# Fitting a nanobody to a helical face of a flagellar protein

The target is a flagellar protein, and the nanobody covers one face of a helix and the loop before it, where leucines lie among polar and charged side chains. All structures and effects described here come from computation, not experiment.

Target: MARKFMNAQPQVKCEYMTPMEVVMSYQALLEHSNQMLANVRNEDWDALIETEVNYVREVERLSQHEPHVQLDDDQQLQKLQLLHKIMDQDREIRERLIARRAKLEETLLSMQKKQKLEHSYRN

Starting nanobody: EVQLVESGGGLVQTGDSLRLSCAASGSKEPIPIMAWFRQAPGKQRELVARVSSSGSTYYADFAKVRFTISRDTAKQTVYLQMSSLRPEDTAVYYCAVVTRTGGYWGQGTQVTVSS

Backbone model:
């Protein structure tokens, strides 16, 4: 079915998202955050990196377009609910990443001590 | 099913302080976010401040210096302390609550600041 060409606008500097698209973008962020949380719980660090790229891309897209969009009252509450869920998961993700870093640092220090002892015995 | 009871609005003079309260009832679980919005005549409703169950706060730019949001988790009550009020703060102030399943608005309380 052919549609009217009224939507063919030349040279729009910034394409605005609709209010619905803004809400859908927050839903997509939550989906990526769910995947990231699953990755850290399973200690699948390669998958986490891939998922984070998608998350950051969506954050960047949203930050560029959202300031030009007015949400209605119900959409504002939807956004707050989605933000809360994302922030809550981000807290757990961050906590697990900090614990992993601490574990790796502990292992690396132990390996360095062992290497220094081996060099001492050679002389 | 969440009921919100707002109080504390009224007519005040420029420079006065005012404290708004909103008590939430009917929620079976702790409320993740409680917030205040306002709507001035001819304008869209805008966020003033929000507070999470952990105590984390966020303020709109116009509110950062003069307004303080707080909550009493045991009573599920949110407060907005407004100081150094100005005529441009005149608006209907709405309590908002976000739960895991949805969001709820209060009926609003009028704040009018005269010159």
């Amino acid at each position: 079915m052919a549609r009217k060409f009224m939507n063919a606008q030349p040279q729009v500097k910034c394409e605005y998202m609709t209010p619905m698209e803004v809400v859908m973008s927050y839903q997509a962020l939550l989906e990526h955050s769910n995947q990231m949380l699953a990755n850290v719980r399973n200690e699948d660090w390669d998958a986490l990196i891939e998922t984070e790229v998608n998350y950051v891309r969506e954050v960047e897209r949203l930050s560029q377009h959202e300031p030009h969009v007015q949400l209605d009252d119900d959409q504002q509450l939807q956004k707050l609910q989605l933000l809360h869920k994302i922030m809550d998961q981000d807290r757990e993700i961050r906590e697990r990443l900090i614990a992993r870093r601490a574990k790796l640092e502990e292992t690396l220090l132990s390996m360095q001590k062992k290497q220094k002892l081996e060099h001492s015995y050679r002389n | 099913e969440v009921q919100l009871v707002e109080s504390g609005g009224g007519l005040v003079q420029t420079g006065d302080s005012l404290r708004l309260s909103c008590a939430a009832s009917g929620s079976k679980e702790p409320i993740p976010i409680m917030a205040w919005f306002r709507q001035a005549p001819g304008k869209q409703r805008e966020l003033v401040a929000r507070v999470s169950s952990s105590g984390s706060t966020y303020y709109a730019d116009f509110a950062k210096v003069r307004f303080t949001i707080s909550r009493d988790t045991a009573k599920q009550t949110v407060y907005l302390q407004m100081s150094s009020l100005r005529p441009e703060d005149t608006a209907v102030y709405y309590c908002a609550v976000v739960t895991r399943t949805g969001g709820y608005w209060g009926q609003g309380t009028q704040v009018t600041v005269s010159s």

Numbering runs sequentially along each chain, without an antibody scheme. Initially, Pro32 and Ile33 of CDR1 meet target His84, Arg50 of CDR2 meets target Leu80, and CDR3 lies against target Leu80 and Gln81. Framework residues cover the start of the helix.

## V98I+T99I

What do two isoleucines do in CDR3?

Result: Predicted affinity decreases sharply. Binder Val98 rested against target Leu80 and Gln81, and the backbone of binder Thr99 hydrogen-bonded to that glutamine. The variant cannot be placed reliably, so crowding is only a possible explanation.

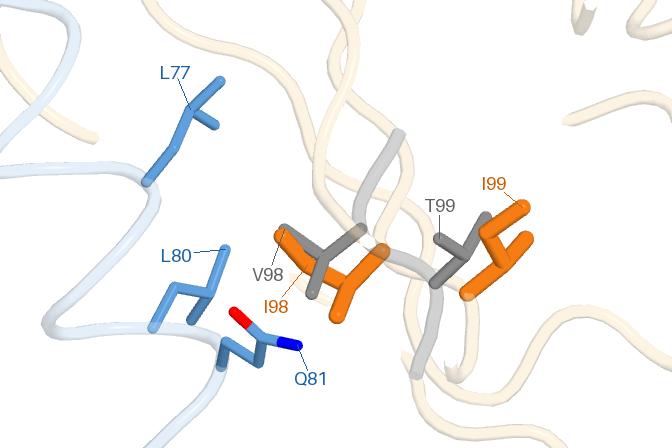
V98I+T99I near target Leu77, Leu80 and Gln81, with old side chains gray, new ones orange and target residues blue. These views use one predicted model apiece and draw its polar contacts as dashes; the text follows the consensus of the predictions, so the two can differ.

## V98L+G102F

How does leucine at 98 fare alongside phenylalanine at 102?

Result: Predicted affinity again decreases steeply. Both substitutions add hydrophobic bulk near target Gln81, which binder Gly102 only grazed, and no dependable binding geometry emerges.

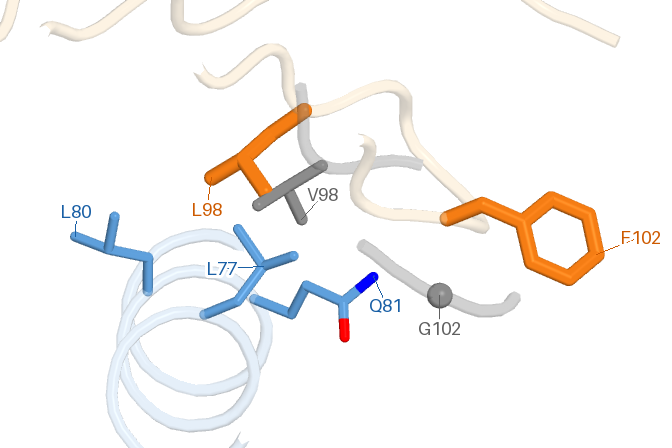
V98L+G102F near target Leu77, Leu80 and Gln81.

## V98E+T101S

What if position 98 becomes acidic and 101 smaller?

Result: Predicted affinity decreases. The nanobody docks differently, with its Glu98 hydrogen-bonding to target Thr18 and the Met20 backbone, while its Ser101 has no lasting contact. A carboxylate plausibly suits the original spot beside target Leu80 poorly.

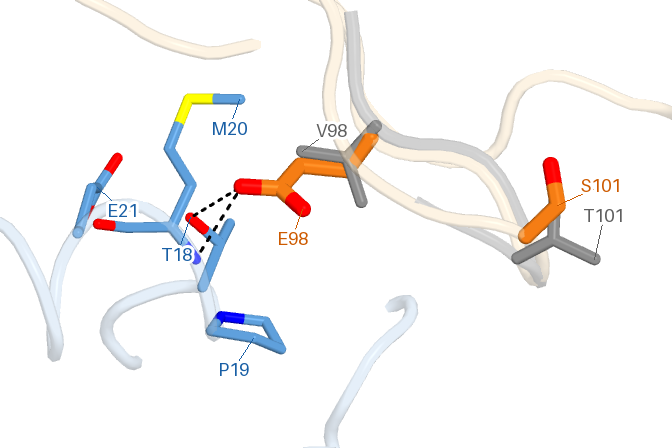
V98E+T101S near target Thr18 and Met20, with the old binder laid onto the new pose.

## R100F+T101L

Can hydrophobic residues replace two polar ones in CDR3?

Result: There is a large decrease in predicted affinity. Binder Arg100 bonded to target Gln81 through its backbone, and binder Thr101 brushed the same residue. Without a trustworthy pose, the cause stays open.

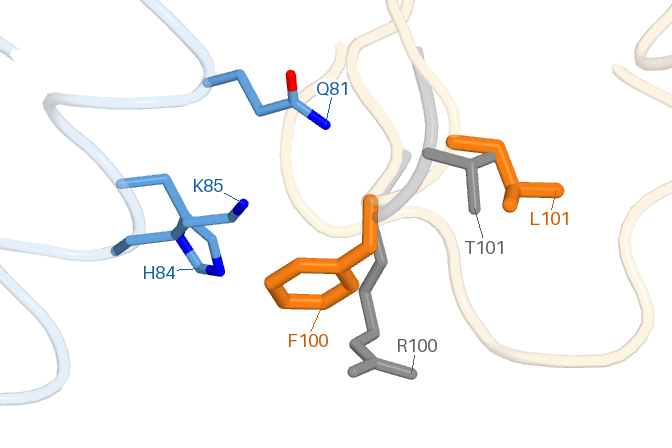
R100F+T101L laid onto the earlier pose, near target Gln81, His84 and Lys85.

## R100N+G102V

What about asparagine at 100 with valine at 102?

Result: Predicted affinity decreases. Both positions bordered target Gln81, and the variant's placement is uncertain. Branched valine may restrict the loop, though its effect is not isolated.

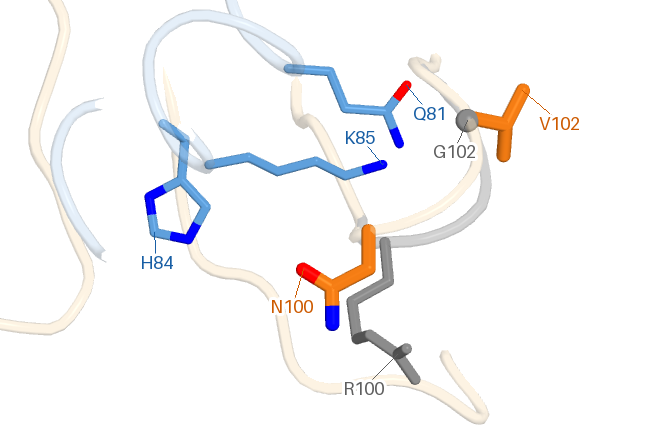
R100N+G102V laid onto the earlier pose, near target Gln81, His84 and Lys85.

## R100N+G103R

What happens when that asparagine accompanies arginine at 103?

Result: Predicted affinity increases, and this becomes the working design. Binder Gly103 hardly reached target Leu77. The arginine forms a salt bridge with target Asp74, lies along Leu77, Gln78 and Gln81, and hydrogen-bonds to Gln81. Its long stem and charged tip seem suited to this mixed surface.

Binder Phe37, Ala96 and Val98 also gain contact with target Leu77, although the valine leaves target Leu80. Binder Asn100 only skims the target, but may share the credit.

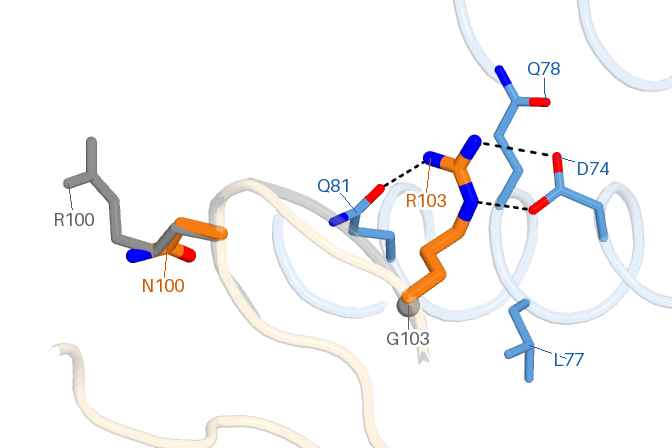
R100N+G103R near target Asp74, Leu77, Gln78 and Gln81.

## T99L+R103K

How do leucine at 99 and lysine at 103 compare?

Result: Predicted affinity is essentially unchanged, and neither substitution is kept. Binder Lys103 retains the salt bridge to target Asp74 but lacks the hydrogen bond to Gln81. Binder Leu99 preserves its own bond to that glutamine, which uses the backbone.

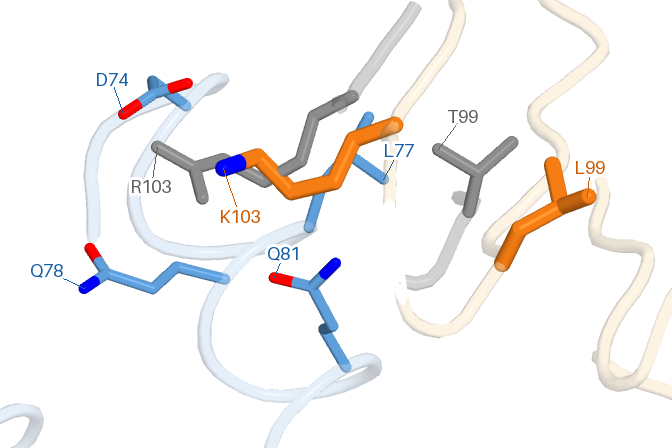
T99L+R103K near target Asp74, Leu77, Gln78 and Gln81.

## R50N+G102D

What follows from asparagine at 50 and aspartate at 102?

Result: Predicted affinity decreases greatly. In the working design, Arg50 leans on target Leu80 and the Gly102 backbone bonds to target Gln81. The variant has no reliable pose to show which change matters.

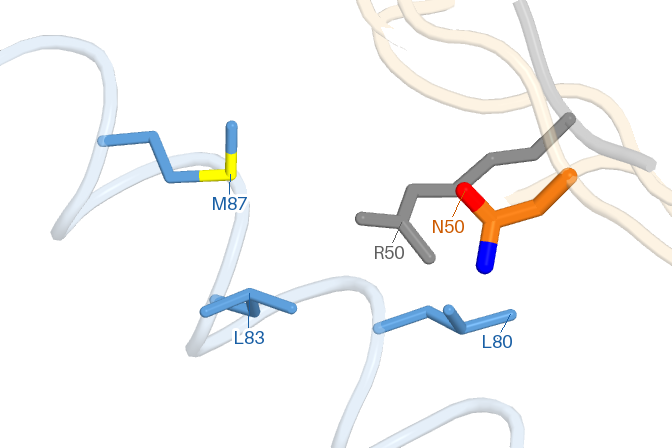
R50N near target Leu80, Leu83 and Met87.

## S54A+G102D

And if the same aspartate comes with alanine at 54?

Result: Predicted affinity increases, and both substitutions carry forward. Binder Asp102 keeps the backbone bond to target Gln81, while CDR2 position 54 loses a faint contact with target Arg91 and binder Ile33 leaves target Leu80. These contacts do not explain the gain, but the outcome casts suspicion on R50N in the previous variant.

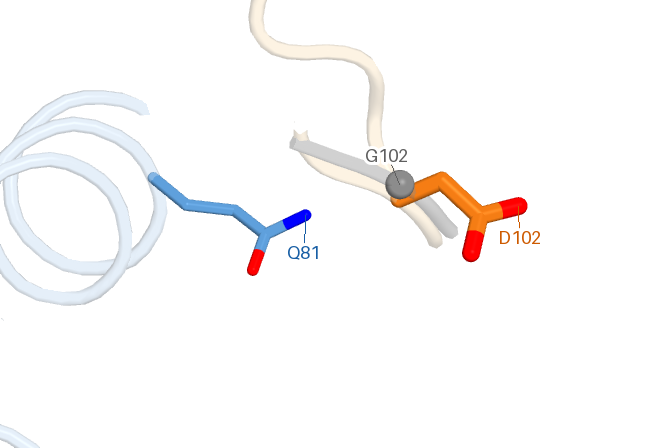
G102D beside target Gln81.

## R50G+N100I

What do glycine at 50 and isoleucine at 100 bring?

Result: A steep decrease in predicted affinity follows. Binder Gly50 scarcely reaches target Leu80, and position 100 loses the backbone bonds it had been making to target Gln81 and Lys85. The pose shifts, with binder Ile33 and Leu47 meeting target Leu80 in place of binder Phe37.

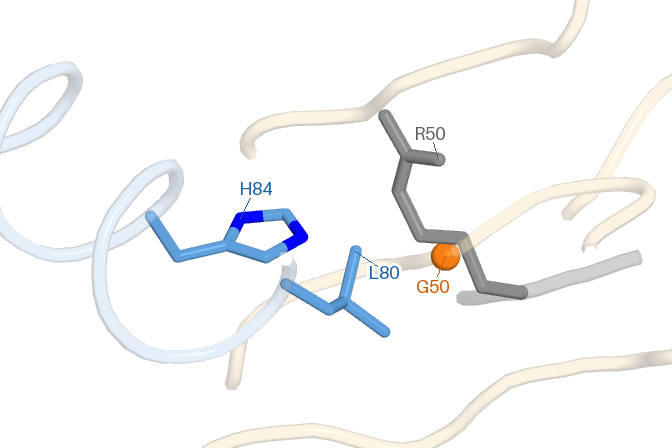
R50G near target Leu80 and His84.

## P32T+R50E

What if threonine at 32 accompanies a charge reversal at 50?

Result: Predicted affinity decreases sharply. Binder Pro32 and Arg50 had touched target His84 and Leu80, respectively. With both replaced, no convincing complex is predicted.

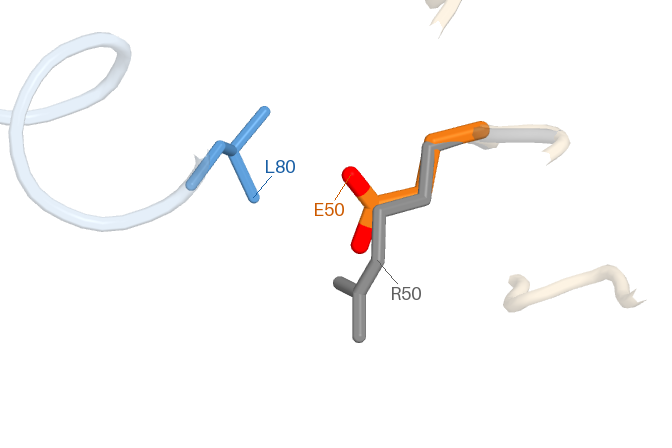
R50E laid onto the earlier pose, beside target Leu80.

## A35T+R50E

How does that reversal fare with threonine at 35?

Result: The decrease in predicted affinity is again large. The nanobody relocates, its Glu50 hydrogen-bonding to target Thr18 and the Met20 backbone. Binder position 35 loses its marginal contact with target Leu80. Glutamate may cover that leucine less well than arginine's longer stem.

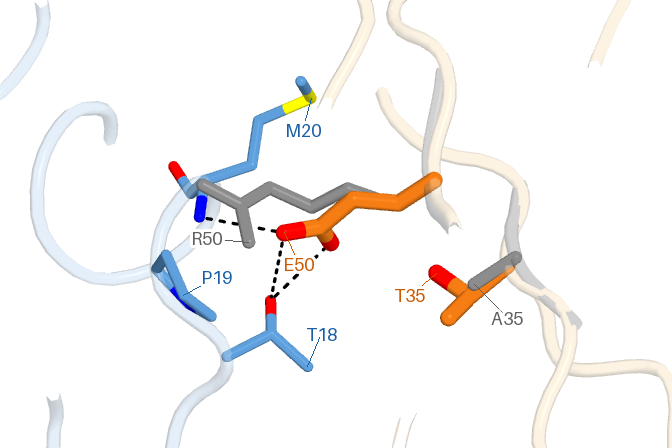
A35T+R50E near target Thr18 and Met20, with the old binder laid onto the new pose.

## N100R+R103G

What happens when positions 100 and 103 revert?

Result: Predicted affinity decreases greatly. Binder Gly103 cannot bridge to target Asp74 and offers little to Leu77, which binder Phe37 and Ala96 also release. Binder Arg100 keeps a backbone bond to target Gln81 but not Lys85. This supports the earlier pair without separating its members.

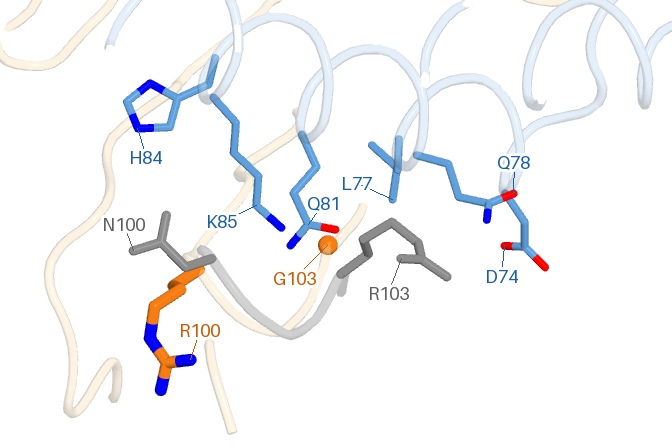
N100R+R103G near target Asp74, Leu77, Gln81 and Lys85.

## I33P+D102L

How do proline at 33 and leucine at 102 behave?

Result: Predicted affinity decreases steeply. Binder Ile33 lay against target His84, and the backbone of binder Asp102 bonded to target Gln81. Proline could distort CDR1, or leucine could suit the polar surroundings poorly, but the pose is too uncertain to tell.

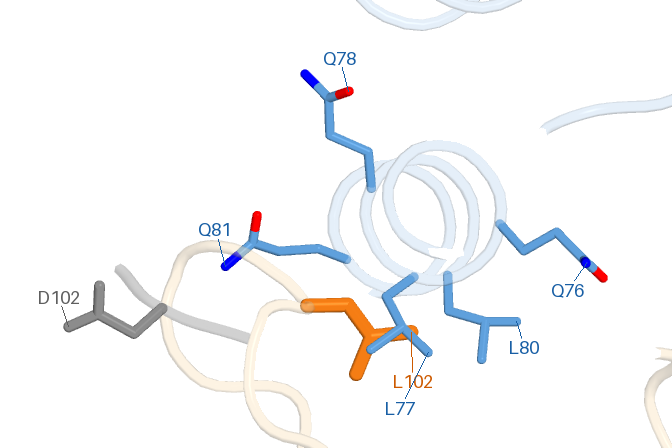
D102L laid onto the earlier pose, near target Leu77, Gln78 and Gln81.

## P32F+A96E

What comes of an aromatic ring at 32 and an acid at 96?

Result: Predicted affinity shows a large decrease. Binder Pro32 and Ala96 sat against target His84 and Leu77, respectively, and the variant finds no clear placement. Bulk beside the histidine or charge beside the leucine could be responsible.

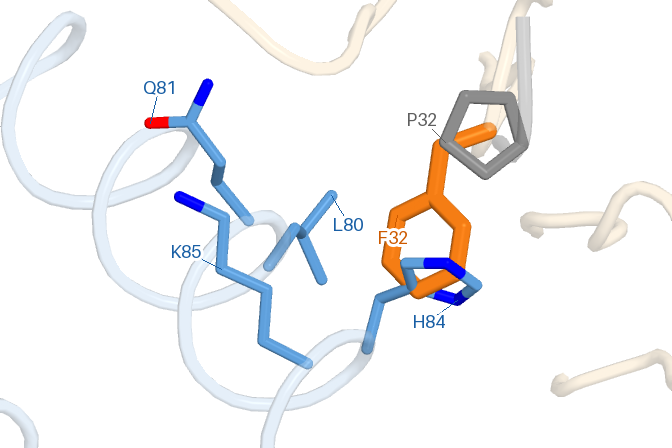
P32F laid onto the earlier pose, near target His84 and Lys85.

## P32G+S56D

What about glycine at 32 with aspartate at 56?

Result: Predicted affinity increases, and the working design takes both substitutions. Binder Gly32 only brushes target His84, and binder Asp56, in CDR2, just reaches target Met87.

Elsewhere, binder Ile33 gains target Leu80 and Leu83, and binder Val98 regains Leu80. Binder Arg50 leaves that leucine, while binder Phe37 and Ala96 draw away from target Leu77. A more flexible CDR1 may let the isoleucine settle, though neither substitution is tested alone.

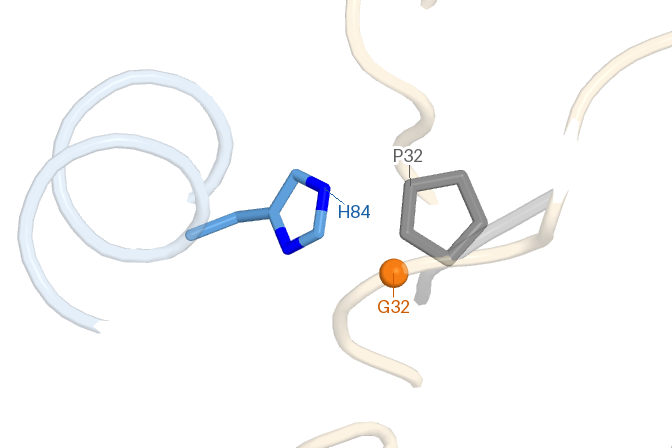
P32G beside target His84.

## S52Y+A96I

What do larger side chains at 52 and 96 do?

Result: Predicted affinity decreases sharply. Binder Tyr52 turns a faint touch into packing and hydrogen bonds with target Met87 and Asp88, and binder Ile96 presses on target Leu77. However, binder Arg45 loses its backbone bond to target Gln76. That loss may matter, but the contacts do not clearly explain so large a decline.

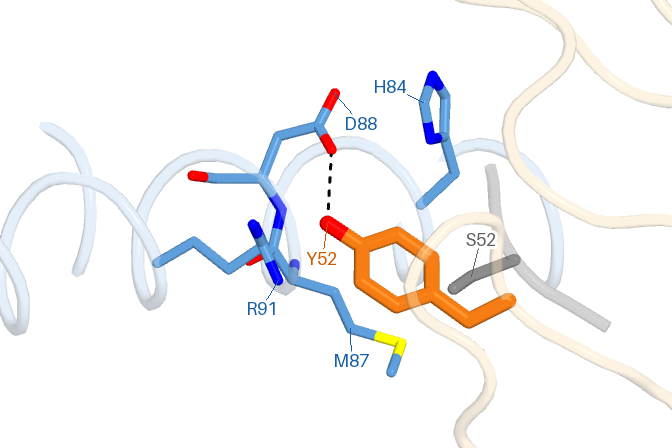
S52Y near target His84, Met87, Asp88 and Arg91.

## The final design

The best design carries P32G+S54A+S56D+R100N+G102D+G103R, with predicted affinity far above the start and a confidently modelled interface.

Final nanobody: EVQLVESGGGLVQTGDSLRLSCAASGSKEPIGIMAWFRQAPGKQRELVARVSSAGDTYYADFAKVRFTISRDTAKQTVYLQMSSLRPEDTAVYYCAVVTNTDRYWGQGTQVTVSS

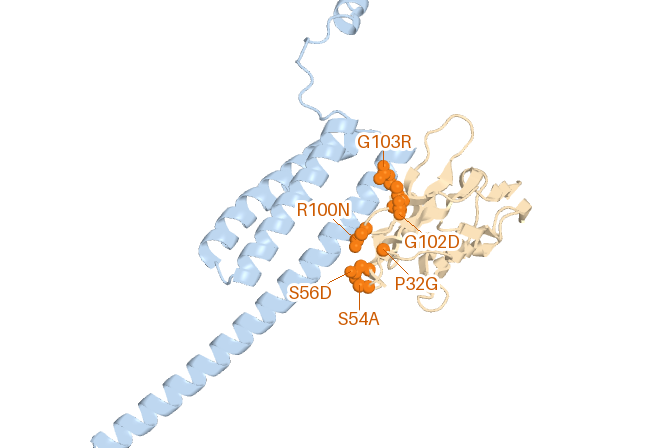
The final complex, with the target pale blue, the binder pale orange and the changed side chains as orange spheres.

## What this target wants

The predictions favor hydrophobic cover for target Leu77, Leu80 and Leu83, supplied by binder Ile33, Phe37, Val98 and Trp105. They also favor positive partners for target Asp73 and Asp74: binder Arg45 and a long basic residue at 103, either arginine or apparently lysine.

Target Gln81 is the polar hub, bonding to the binder backbone at 99, 100 and 102. The favored loop has aspartate at 102 and asparagine at 100, which also bonds to target His84 and Lys85. In CDR1, glycine at 32 accompanies closer packing by its neighboring isoleucine.

Because substitutions came in pairs, single-position warnings are tentative. The predictions argue against enlarging or charging binder Val98, placing large or branched hydrophobic residues at 100 to 102, and adding bulk at 96. They also favor keeping binder Arg50: every variant replacing it loses much predicted affinity, even though it is not a main contact in the final interface.